User: A proline sits in a loop of my target, a DUF1842 domain-containing protein from Caulobacter. How does my minibinder meet it?

Target: MADDVEVCGEAAVAVQLVVGRLGMPGAPILRLELQIDGAGVNGVAEINQAVIGGRHRFEVSGEVGQAEQGRQIALSGQFTPAGQPPADFTAVLSVDDDWSGTGRFDYLQTHVQNVPVKAEG

Starting binder: SEEEEVADFLENIDNVAALGKISKKDLKEFIDYFRKSKALRKNKKRVKKRLKKYPQFADFLAAISQ

Predicted complex (target, then binder):
Amino acid sequence: MADDVEVCGEAAVAVQLVVGRLGMPGAPILRLELQIDGAGVNGVAEINQAVIGGRHRFEVSGEVGQAEQGRQIALSGQFTPAGQPPADFTAVLSVDDDWSGTGRFDYLQTHVQNVPVKAEG
Amino acid sequence: SEEEEVADFLENIDNVAALGKISKKDLKEFIDYFRKSKALRKNKKRVKKRLKKYPQFADFLAAISQ
């Protein structure tokens, strides 16, 4: 660990991911801004359905596992809908080196399975 | 796959219904999506059965029943 010179090879990876079936009417689209540092992950999840329900934005954390063909990202978080108790959020994403793959996530009564994951930006 | 597309669509109906109101614009998008999807048309009975659970989808149900 070098602390008296430019830090090279020590980088938190910042990635933006989109999870969901874009173009499906009313579909939950999960947007993730993740910072990956070693095996740890921290970030913000956002789901925006302003026409019908509203915006849900909350912090997530978790771990990144390495696999032979990419990464497995496991996330958890919690948010409090207005007038209700805190609700759990979980997600598991399986992505290749291009951050493309499939995932699932659960929050409230929403259970999304086998949806695309892609990098944005 | 076709079964995954149908299952995802049915799950989406449940999730949207749980949010409450559905705009006329969103209902038109549901109808258009159904009409463009061979998988959904092949599974019309399953779609109609799910829509009957939710009054908010009455216009959608009517549109695909005619």

Model: Everything said here about binding, structures and outcomes alike, is computed rather than measured. That proline is Pro25. The binder's second helix rests Phe30 and Tyr33 against it, while Asn12, on the first helix, hydrogen-bonds to its backbone.

User: In the binder, what about threonine in place of Asn12, tyrosine in place of Leu19 and phenylalanine in place of Tyr33?

Model: This design scores below the start. The original residues touch target Met24, Pro25, Ala27 and Ile52, but the new design has no reliable placement, and no single substitution can be blamed.

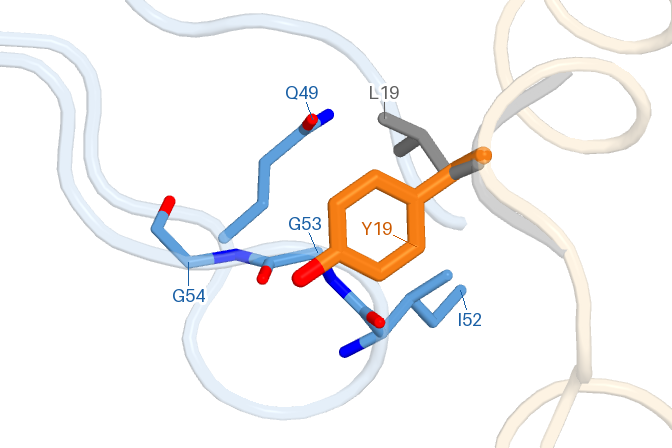
Tyrosine (orange) in place of Leu19 (gray), overlaid on the earlier pose near target Gln49 and Ile52 (blue). Here and below, any dashes link polar atoms that lie close in one sampled model; the text follows the consensus of the predictions, so the two can differ.

User: Phenylalanine in place of Asn12?

Model: The predicted effect is negative, and the pose becomes uncertain. Phenylalanine's side chain cannot hydrogen-bond to the backbone of target Pro25, which may be why.

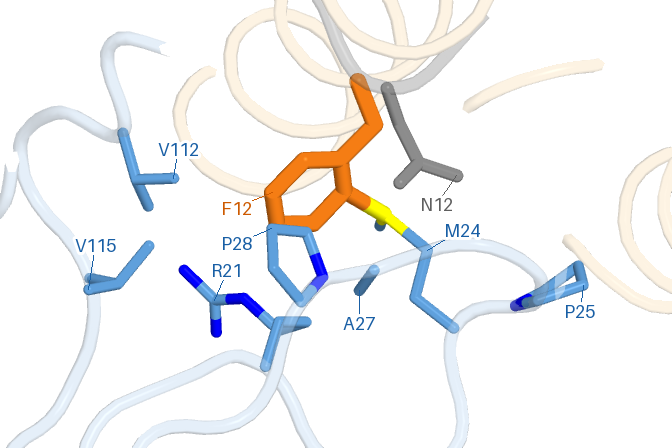
Phenylalanine in place of Asn12, near target Met24, Pro25 and Ala27.

User: Valine in place of Tyr33?

Model: It scores below the start, with no dependable pose. Valine is probably too short to cover target Met24 and Pro25 as tyrosine does.

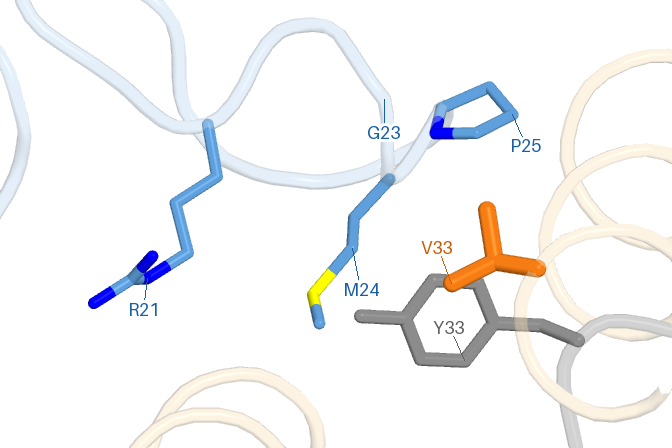
Valine in place of Tyr33, near target Met24 and Pro25.

User: Histidine in place of Val16, tyrosine in place of Phe30 and valine in place of Tyr33?

Model: Together their predicted effect is negative. The old side chains line the target loop from Met24 to Gly26; where the new ones sit is unresolved.

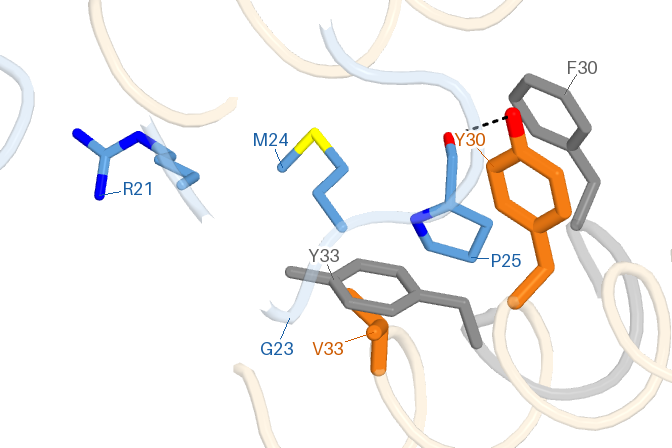
Valine in place of Tyr33 and tyrosine in place of Phe30, near target Pro25.

User: Leucine in place of Tyr33?

Model: This scores about level with the start, so Tyr33 stays. Leucine keeps target Pro25 but loses Met24, while binder Leu19 gains target Val51 and binder Glu29 gains Pro25, perhaps compensating.

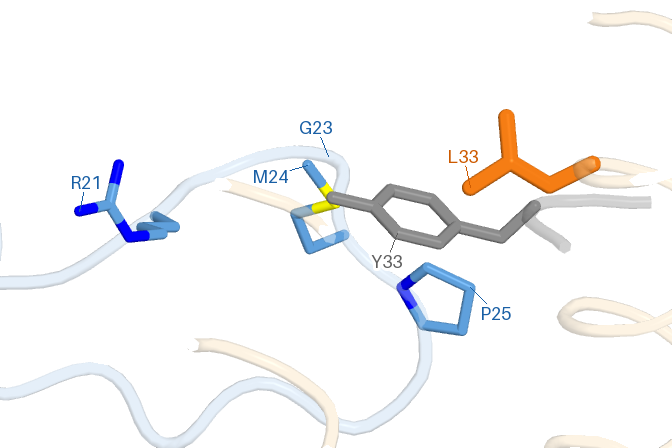
Leucine in place of Tyr33, near target Met24 and Pro25.

User: Tryptophan in place of Asp8, valine in place of Glu11 and alanine in place of Asn12?

Model: The design scores below the start and cannot be placed reliably. It removes an acid beside target Arg21 and the amide bonded to Pro25; either could matter.

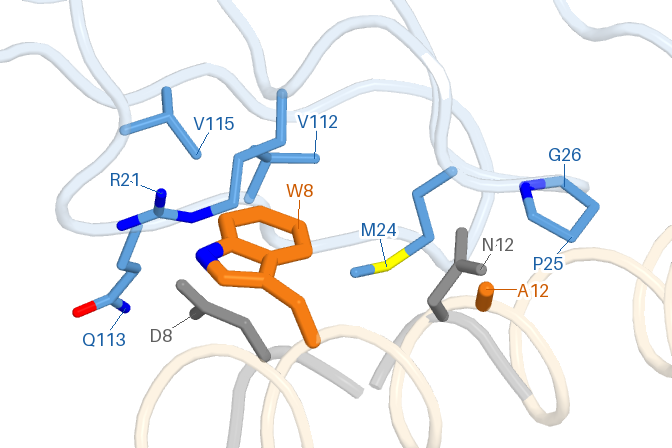
Tryptophan in place of Asp8 and alanine in place of Asn12, near target Arg21 and Pro25.

User: Asparagine in place of Asp8, tyrosine in place of Leu19 and arginine in place of Tyr33?

Model: The predicted effect is negative, with no clear pose. A more positive binder might suit the area around target Arg21 poorly.

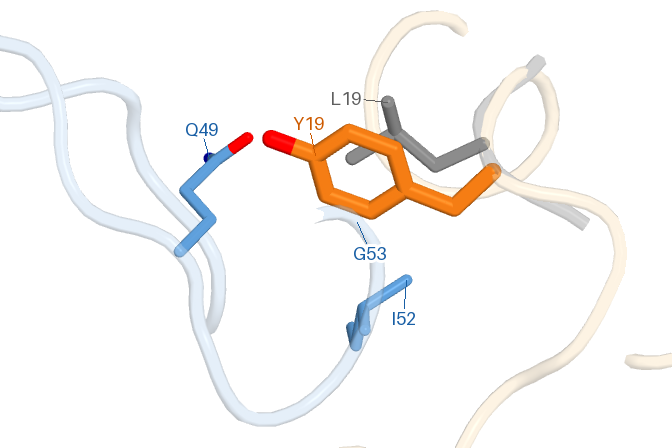
Tyrosine in place of Leu19, overlaid on the earlier pose near target Ile52.

User: Tryptophan in place of both Asp8 and Lys21, and asparagine in place of Tyr33?

Model: It scores below the start. The ring covering target Met24 and Pro25 is gone, and the pose is too uncertain to show what either tryptophan does.

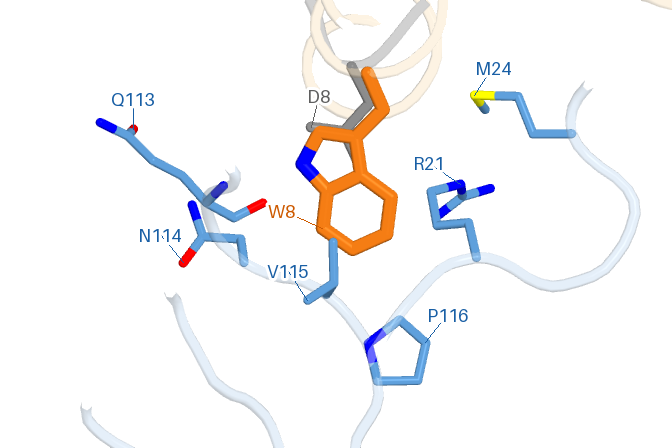
Tryptophan in place of Asp8, overlaid on the earlier pose near target Arg21 and Met24.

User: Leucine in place of Asn12?

Model: Its predicted effect is negative, and no trustworthy pose emerges. Leucine is roughly asparagine's size, suggesting that the hydrogen bond to target Pro25 matters more than bulk.

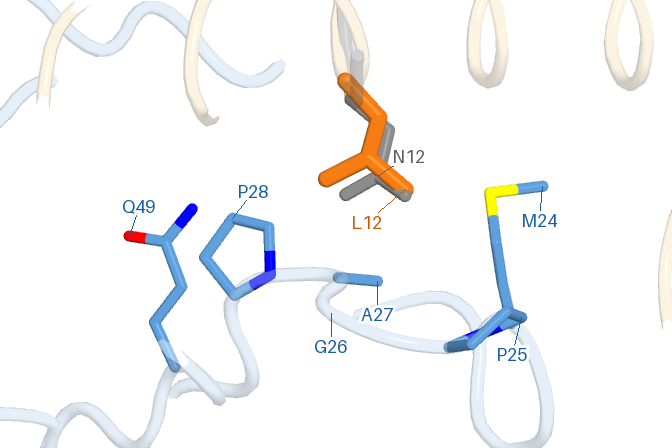
Leucine in place of Asn12, near target Pro25 and Ala27.

User: Lysine in place of Leu19 and glutamate in place of Lys21?

Model: This scores far above the start and becomes the best design so far. Where Leu19 leans on target Ile52, Lys19 lies against target Gln49, Val51 and Tyr107 and hydrogen-bonds to Gln49 and Thr110. Its long carbon chain and polar tip seem to suit this mixed surface.

In the binder's loop, Glu21 makes a backbone-to-backbone hydrogen bond with target Ile52, which Lys21 only grazes. The pose shifts too, bringing binder Asp26 onto target Ala50. Neither substitution can take sole credit.

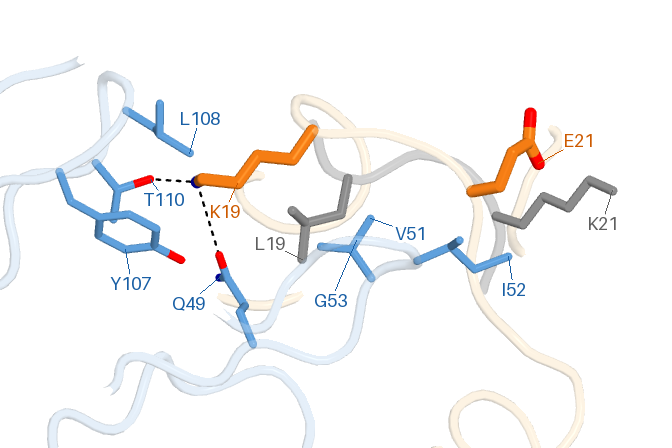
Lysine in place of Leu19 and glutamate in place of Lys21, near target Gln49, Ile52 and Thr110.

User: Phenylalanine in place of both Glu21 and Ile22, and threonine in place of Asp26?

Model: Against the best design so far, the predicted effect is strongly negative. The rings reach target Ile52 and Val51, but binder Val16 and Lys19 stop packing against target Gln49, possibly outweighing that gain.

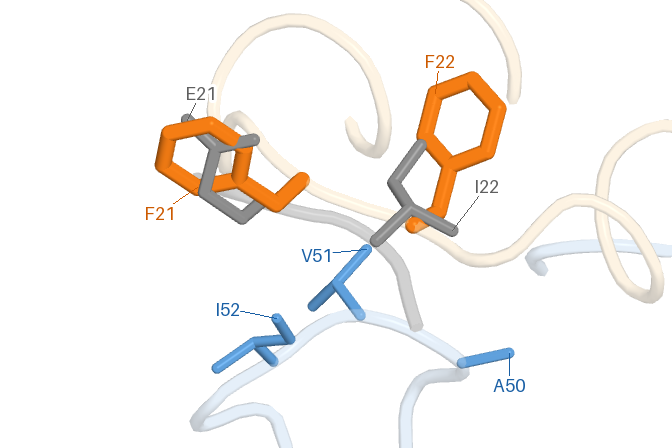
Phenylalanine in place of Glu21 and Ile22, near target Val51 and Ile52.

User: Leucine in place of Asp8, serine in place of Asp14 and valine in place of Ile64?

Model: It scores above the best design so far, and all three carry forward. Leu8 trades a salt bridge with target Arg21 for packing against it, and still touches Met24. The other two make no lasting target contact, so Leu8 is a plausible but unisolated cause.

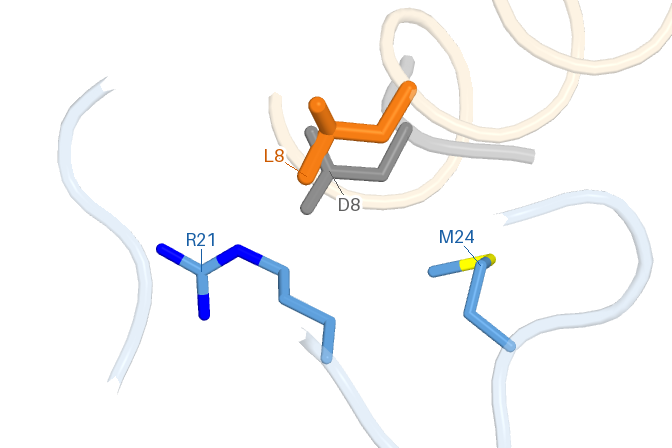
Leucine in place of Asp8, near target Arg21 and Met24.

User: Glutamine in place of Lys28 and alanine in place of Glu29?

Model: The predicted effect is negative. Binder position 28 has no stable target contact and position 29 only brushes target Pro25, before and after, so the contacts offer no explanation.

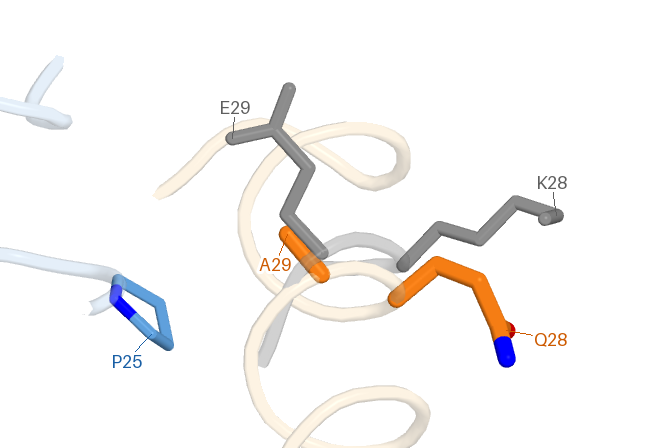
Alanine in place of Glu29 and glutamine in place of Lys28, with target Pro25.

User: Phenylalanine in place of Asn12 and isoleucine in place of Val16?

Model: The pair scores below the best design so far. Both touch more of the target, Phe12 reaching Pro28 and Ile16 reaching Ala50 and Val51. That apparently cannot offset the losses, including the hydrogen bond to Pro25.

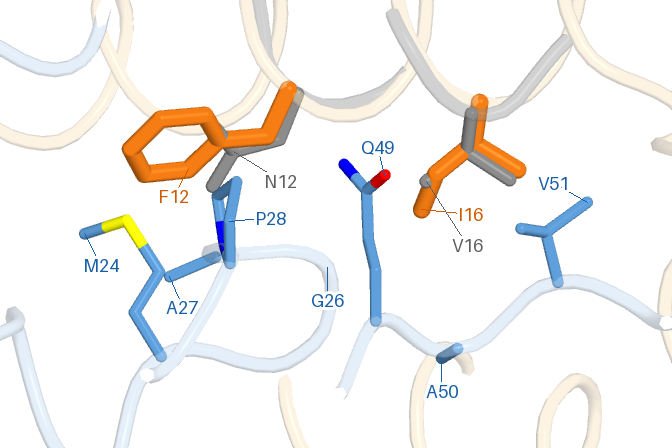
Phenylalanine in place of Asn12 and isoleucine in place of Val16, near target Pro28 and Val51.

User: Asparagine in place of Lys19 and valine in place of Ser23?

Model: A large negative effect is predicted. Asn19 keeps the hydrogen bonds to target Gln49 and Thr110 but loses lysine's packing on Gln49, Val51, Tyr107 and Leu108. Length therefore seems important, though Val23, now against target Ile52, may contribute.

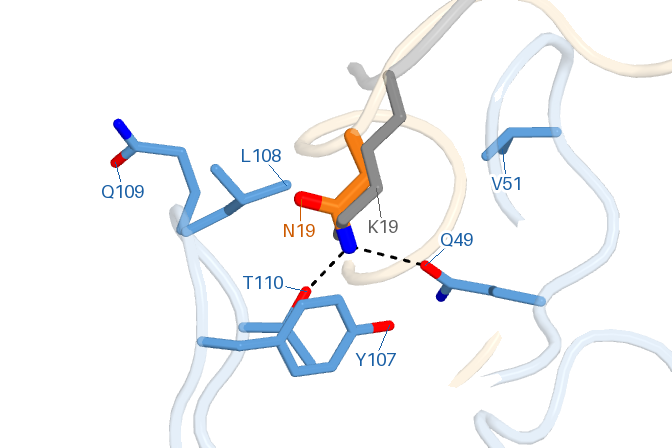
Asparagine in place of Lys19, near target Gln49, Tyr107 and Thr110.

User: Serine in place of Asn15?

Model: This scores above the best design so far and replaces it. Asn15 only skims target Gln49 and Thr110, whereas Ser15 hydrogen-bonds to both. Its compact hydroxyl probably fits the gap better.

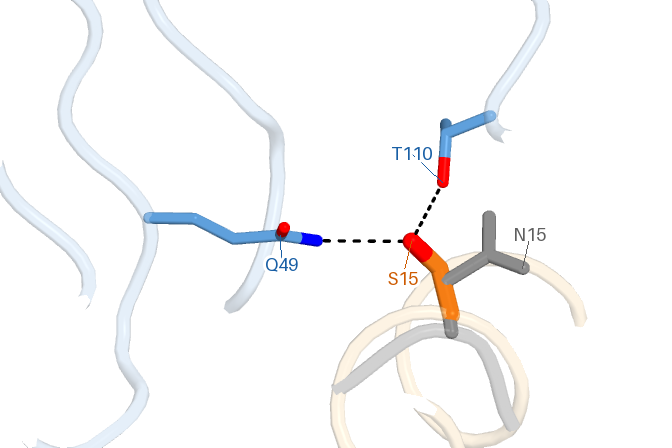
Serine in place of Asn15, near target Gln49 and Thr110.

User: Asparagine in place of Ser15, isoleucine in place of Val16 and methionine in place of Asp26?

Model: It scores far below the best design so far. Serine's hydrogen bonds vanish, binder Lys19 leaves target Tyr107 and Leu108, and binder Glu21 loses its bond to Ile52. The bulkier side chains may unseat this region.

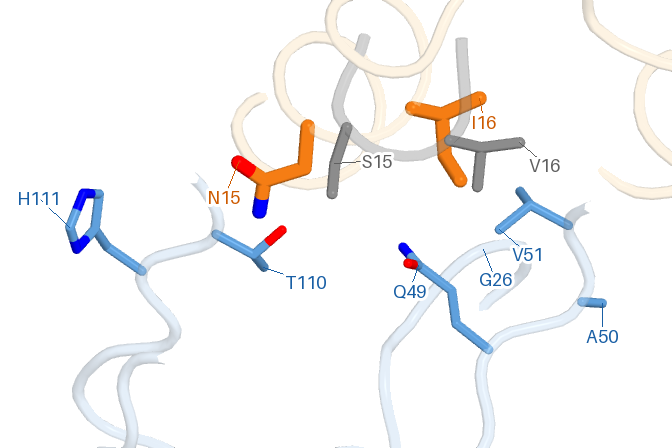
Isoleucine in place of Val16 and asparagine in place of Ser15, near target Gln49 and Thr110.

User: Leucine in place of Ser15, phenylalanine in place of Lys19 and tyrosine in place of Phe30?

Model: The predicted effect is strongly negative, with no credible pose. Neither Leu15 nor Phe19 offers a side-chain hydrogen bond to target Gln49 or Thr110, a likely cost.

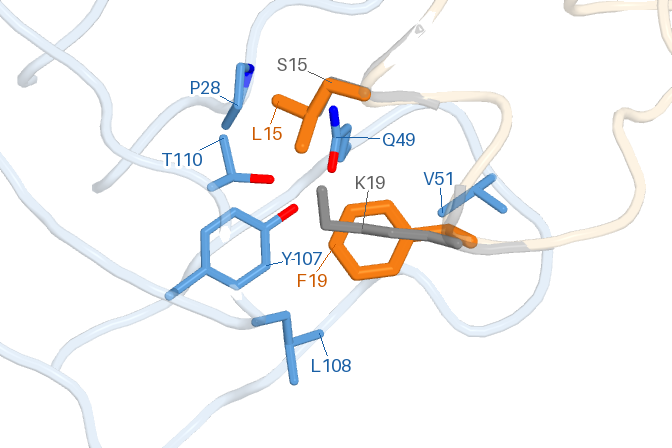
Phenylalanine in place of Lys19 and leucine in place of Ser15, overlaid on the earlier pose near target Gln49 and Thr110.

User: Which design is best overall?

Model: The one carrying Leu8, Ser14, Ser15, Lys19, Glu21 and Val64, which scores far above the start: SEEEEVALFLENISSVAAKGEISKKDLKEFIDYFRKSKALRKNKKRVKKRLKKYPQFADFLAAVSQ

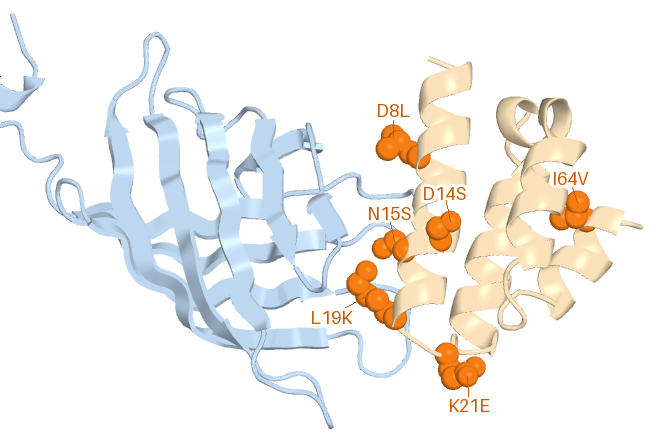
The final complex, with the target pale blue, the binder pale orange and substituted side chains as orange spheres.

User: What does this target want from a binder?

Model: Around target Pro25, the predictions favor binder Asn12 bonding to the backbone, surrounded by Phe9, Phe30 and tyrosine or leucine at position 33. Nearby, target Arg21 meets the binder's acidic Glu4 and nonpolar Leu8.

At target Gln49 and Thr110, they favor a small hydroxyl at binder position 15, valine at 16 and a long, polar-tipped lysine at 19, with the backbone of position 21 bonded to target Ile52.

They disfavor nonpolar replacements for binder Asn12, valine at 33, and combinations that shorten Lys19 or add bulk at the expense of hydrogen bonds.